Client: The target is ferredoxin from Pyrococcus furiosus: AWKVSVDQDTCIGDAICASLCPDVFEMNDEGKAQPKVEVIEDEELYNCAKEAMEACPVSAITIEEA

The starting minibinder is: SNHNSMSFGAYLRMIRESDAMARFHKSFYIVSRRLGLRRAKELMKNVARKVLPRHGGYSREMVEAVADIVEDMTPEQIREAHRVVEAR

Co-folded model of the target and the binder:
């Protein structure tokens, strides 16, 4: 399983992660990305989230194995 | 300023010399493959203006030159620049 987080101070609101991986990421009321779920168990969702993490231009996304 | 004059070679040098530029181009490459070239260019021009002054220390003039070359970049150039990112 994997825990996903987005650093709210670092995130610039570019919406790239929500565009690449809408099953995991959404834009919140402050215009920043946040995870829809805190824990991922599906490997396909993990791969999607990892690509979004790699595409983040400010490295705001962290994925930890739980 | 003559914002049309930034060369692709200068762009590659920026990737080699700056972590912020390398991350920027990696993002452009991934977004272009997943969301298409038009959408990627729209997103990454805005990203350049937000990210590069703060994280790369680039002047406003240089940031606009990056935005201009992003608009003109071909898929082949995007892939070539990504190979430079990977070679870091």

Consultant: However plausible they look, the structures and binding effects here are all predictions, not measurements.

Client: The first mutant changes the binder's Ser27 to Tyr, Arg34 to His and Val47 to Tyr. What happens?

Consultant: Predicted affinity falls sharply, so the starting design remains the incumbent. In it, Ser27 hydrogen-bonds to the backbone of target Ala55, Arg34 forms a salt bridge with target Glu51, and Val47 rests against target Pro57. The mutant cannot be placed reliably on the target, and no one substitution can take the blame.

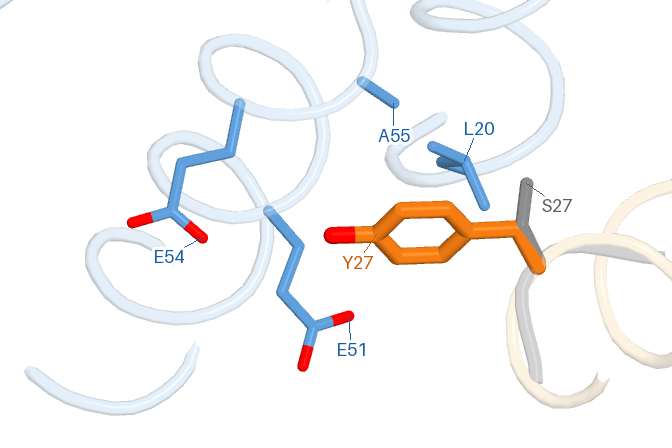
Binder Ser27 to Tyr, with the old binder overlaid on the new pose, the old side chain gray, the new one orange, and target Leu20, Glu51, Glu54 and Ala55 blue. Here and below, any dashes link polar atoms that lie close in one sampled model; some don't hold up in repeat predictions, and the text doesn't count them.

Client: What about Arg23 to Met, Arg34 to Val and Val47 to Arg in the binder?

Consultant: That combination is predicted to be very damaging, and is dropped. Arg23 only grazes target Pro57 and Ser59 to begin with. Valine cannot replace Arg34's salt bridge, and Arg47 brings charge to a nonpolar contact. Either might hurt, but there is no trustworthy bound structure to tell us.

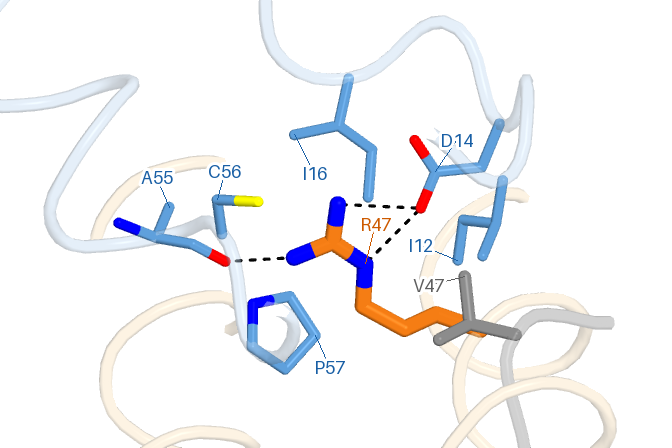
Binder Val47 to Arg, with target residues including Asp14, Ile16 and Pro57.

Client: And binder Val51 to Tyr?

Consultant: Predicted affinity rises, making this mutant the incumbent. On the binder's third helix, valine touches target Pro57 and Val58; tyrosine keeps both and reaches target Ile12, probably covering more nonpolar surface with its ring. Other contacts shift too: binder Arg23 gains a hydrogen bond to target Ser59, and binder Leu43 takes over target Ile16 from binder Val31, which now meets target Leu20.

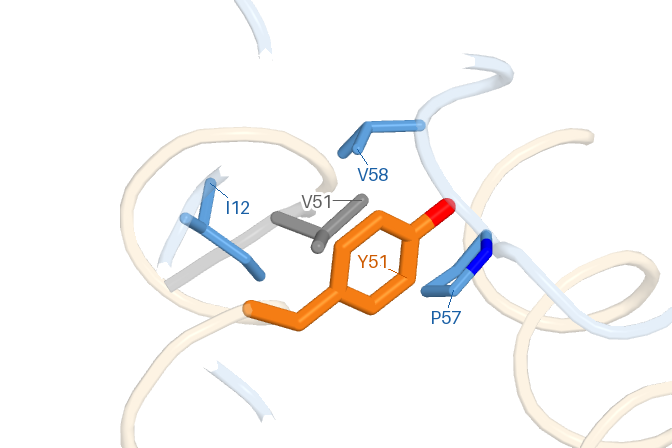
Binder Val51 to Tyr, with target Ile12, Pro57 and Val58.

Client: What does binder Ser27 to Tyr do by itself?

Consultant: Predicted affinity is far lower than the incumbent's, so serine stays. No dependable bound arrangement emerges. Serine, on the second helix, lies close enough to hydrogen-bond to the backbone of target Ala55, which probably leaves no room for a ring. This substitution could also account for the first mutant's result.

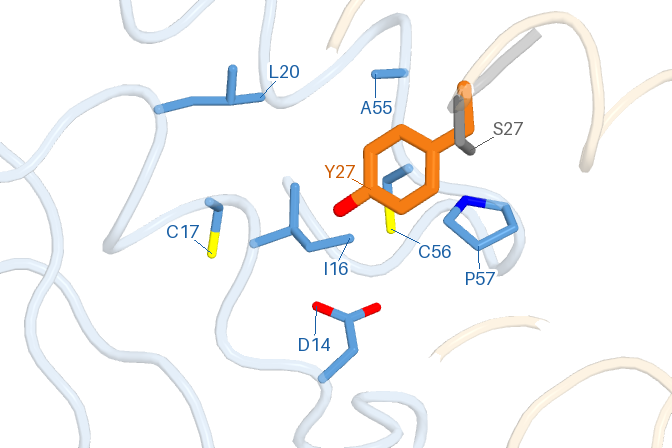
Binder Ser27 to Tyr, with target residues including Ile16, Cys17, Ala55 and Cys56.

Client: How does binder Ala65 to Glu fare?

Consultant: It is predicted to be neutral, and the incumbent stands. Neither side chain makes lasting contact with the target from this spot on the fourth helix. Binder Arg23 loses its bond to target Ser59 and binder Ile30 its contact with target Glu51, apparently at little cost.

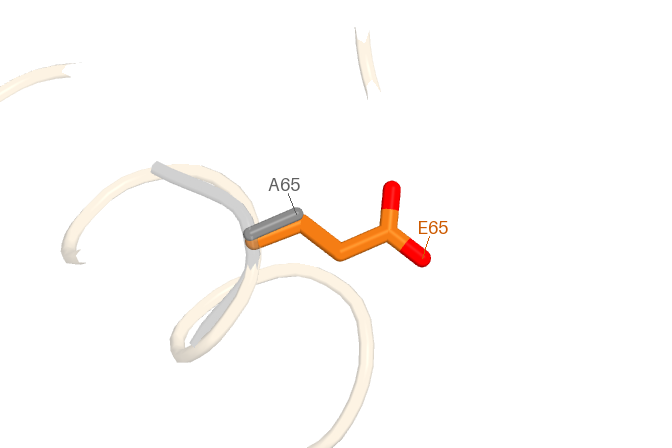
Binder Ala65 to Glu, with no target residue near enough to draw.

Client: Suppose the binder takes Arg16 to Lys, Val31 to Leu and Arg34 to Lys.

Consultant: Predicted affinity falls, and none is kept. Binder position 16 stays out of the interface, and Lys34 preserves arginine's contact with target Leu20 and salt bridge to target Glu51. Leu31 adds target Ile16, while binder Leu43 loses it. Crowding there is possible, though this mutant cannot separate the three effects.

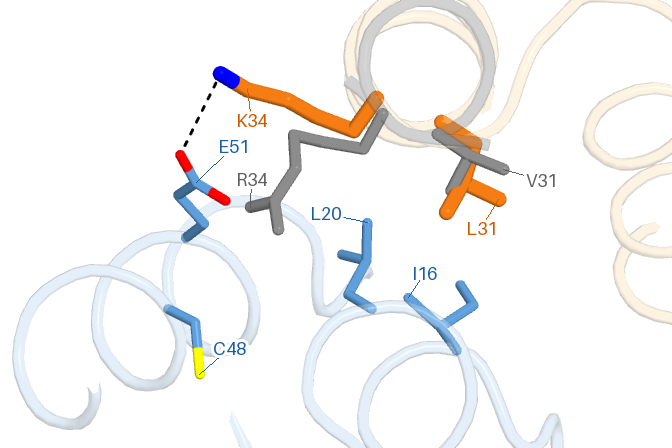
Binder Arg34 to Lys and Val31 to Leu, with target Ile16, Leu20, Cys48 and Glu51.

Client: What about binder Lys50 to Met?

Consultant: This is predicted to be beneficial and joins Tyr51 in the incumbent. Lysine, on the third helix, touches target Gly13 and hydrogen-bonds to its backbone. Methionine gives up that bond but lies along the target loop at Ile12, Gly13 and Asp14. A flexible, uncharged chain is probably easier to bury against this loop.

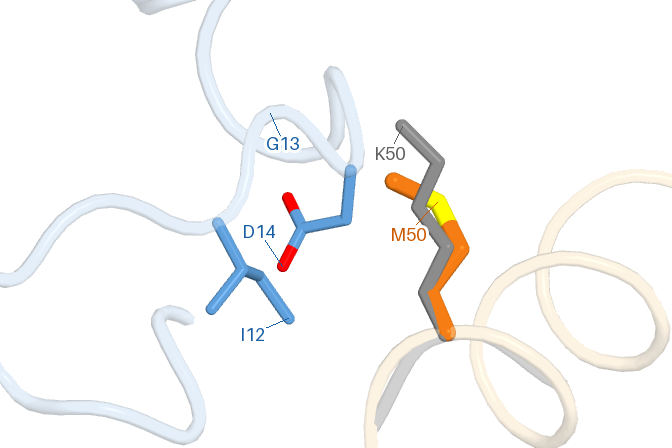
Binder Lys50 to Met, with target Ile12, Gly13 and Asp14.

Client: And binder Arg34 to Tyr?

Consultant: Predicted affinity is lower, so arginine is retained. Tyrosine still reaches from the second helix to target Leu20 and Glu51, and adds target Cys48, but the salt bridge is gone. The extra packing seems not to repay the loss of a positive charge beside the glutamate.

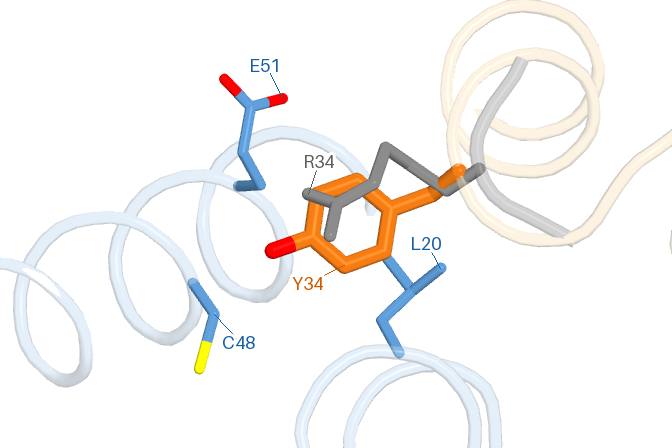
Binder Arg34 to Tyr, with target Leu20, Cys48 and Glu51.

Client: How about Ser18 to Asn, Ala20 to Val and Ile69 to Met in the binder?

Consultant: Together they are predicted to be deleterious, leaving the incumbent unchanged. They sit in a loop, the second helix and the fourth helix respectively, and none engages the target steadily before or after. Binder Arg23 lets go of target Pro57 and Ser59, while binder Arg54 picks up target Ile12. These indirect shifts do not clearly explain the result.

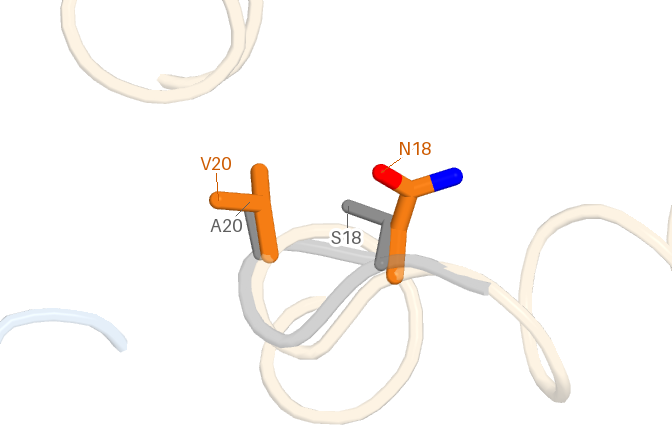
Binder Ser18 to Asn and Ala20 to Val, with no target residue close enough to show.

Client: What if the binder has Val31 to Leu, Met50 to Lys and His82 to Tyr?

Consultant: Predicted affinity falls, and the set is discarded. Lys50 trades methionine's packing for a backbone hydrogen bond to target Gly13, undoing an earlier gain. Leu31 again reaches target Ile16 as binder Leu43 loses it. Both may contribute, while position 82, on the binder's fifth helix, remains outside the interface.

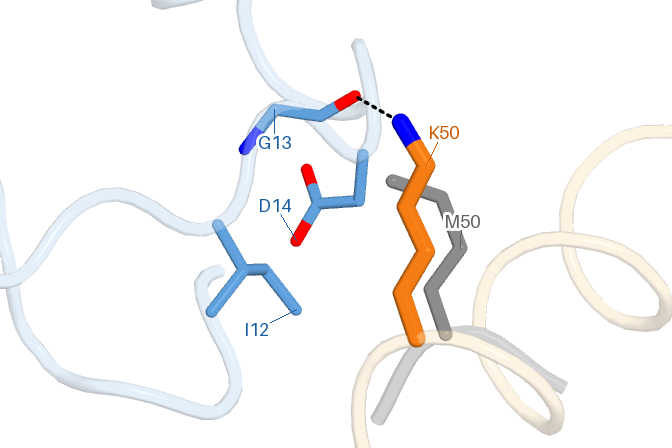
Binder Met50 to Lys, with target Ile12, Gly13 and Asp14.

Client: And binder Met50 to His?

Consultant: It is predicted to be highly damaging, so methionine stays. Histidine holds none of the contacts with target Ile12, Gly13 and Asp14, and binder Val47 also parts from target Asp14. A shorter, polar side chain with a rigid ring probably cannot follow the loop as methionine does.

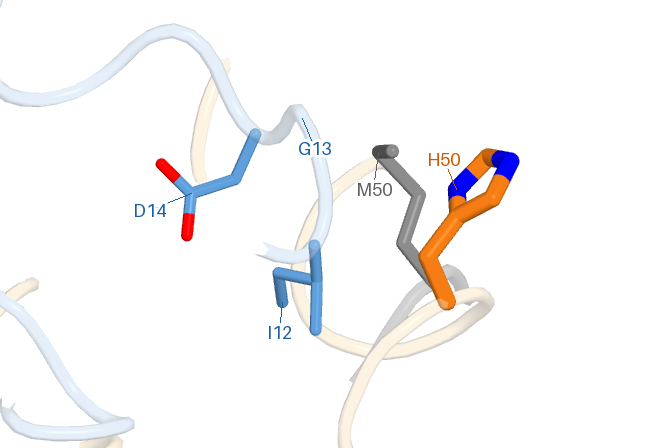
Binder Met50 to His, with target Ile12, Gly13 and Asp14.

Client: What comes of binder Leu43 to Gln?

Consultant: It is predicted to be tolerated, with no clear gain, so the incumbent keeps leucine. Glutamine maintains this third-helix position's contact with target Ile16 and adds hydrogen bonds to target Ser19 and the backbone of target Asp14. Their benefit may be offset by the cost of stripping water from the amide, or by contacts lost at binder Arg23 and Val47.

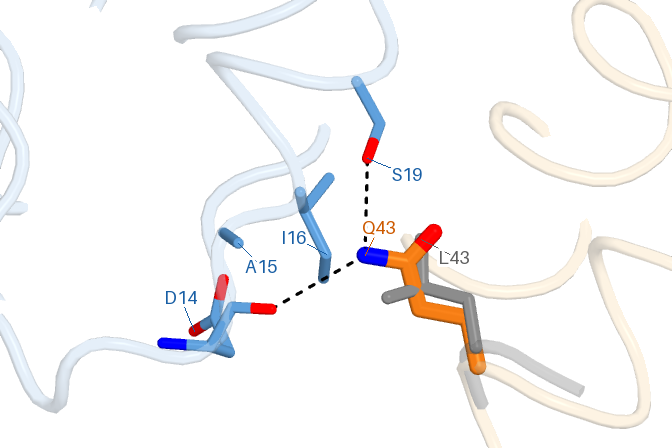
Binder Leu43 to Gln, with target Asp14, Ala15, Ile16 and Ser19.

Client: How does binder Val31 to Ile compare?

Consultant: Predicted affinity is much lower, and valine stays. Isoleucine keeps target Leu20 and adds target Ile16, but binder Leu43 loses that same Ile16 and binder Ile30 loses target Glu51. As with leucine, extra bulk on the second helix may disturb neighboring packing, though the contacts hardly explain so large a drop.

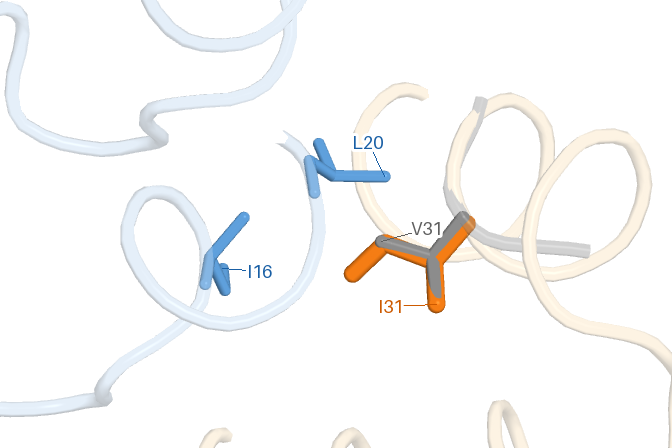
Binder Val31 to Ile, with target Ile16 and Leu20.

Client: What about Ser18 to Asn, Asp19 to Glu and Lys26 to Arg in the binder?

Consultant: Predicted affinity is slightly higher, and this mutant becomes the incumbent. Binder positions 18 and 19, where a loop enters the second helix, have no persistent target contact either way. Arg26, like lysine before it, only brushes target Glu54. The contacts leave the small gain unexplained, and no single substitution earns the credit.

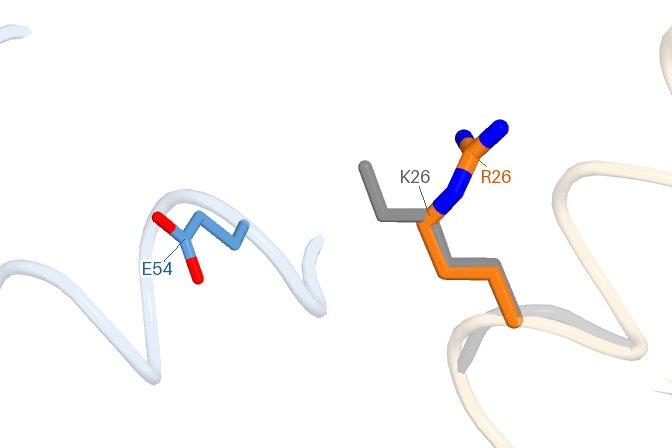
Binder Lys26 to Arg, with target Glu54.

Client: Which design is best overall?

Consultant: The incumbent carrying Ser18 to Asn, Asp19 to Glu, Lys26 to Arg, Lys50 to Met and Val51 to Tyr. Its predicted affinity is far higher than the starting design's, and its interface is modelled with confidence. Its sequence is: SNHNSMSFGAYLRMIRENEAMARFHRSFYIVSRRLGLRRAKELMKNVARMYLPRHGGYSREMVEAVADIVEDMTPEQIREAHRVVEAR

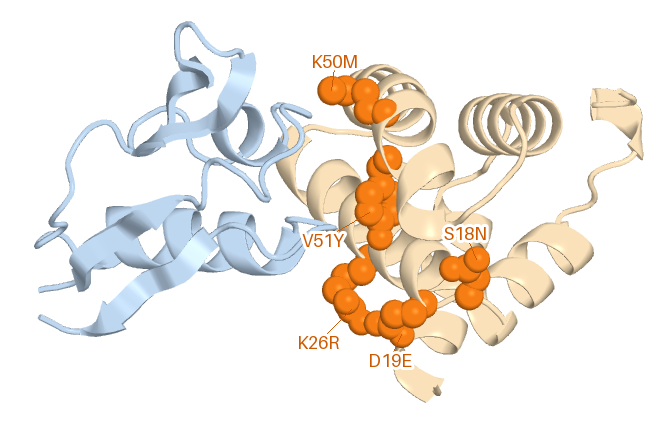
The final complex, with the target pale blue, the binder pale orange and side chains that differ from the start as orange spheres.

Client: So what does this target want from a binder?

Consultant: The predictions favor largely nonpolar packing from the binder's third helix onto the target's loops. That means an aromatic Tyr51 spanning target Ile12, Pro57 and Val58, and a flexible Met50 along target Ile12 through Asp14. Binder Val47 adds contact with target Asp14 and Ile16, and binder His55 with target Val58. Binder position 43 accepts leucine or glutamine against target Ile16.

On the binder's second helix, they favor a small Ser27 bonded to the backbone of target Ala55, a compact Val31 against target Leu20, and a positive Arg34 paired with target Glu51. Binder Ile30 and Leu35 also lie against the target's helices, though no mutant varies them.

They argue against a bulky ring at binder position 27, anything larger than valine at 31, loss of the charge at 34, and histidine or lysine at 50. An added contact or hydrogen bond does not by itself raise predicted affinity, so weigh it against what the side chain and its neighbors give up.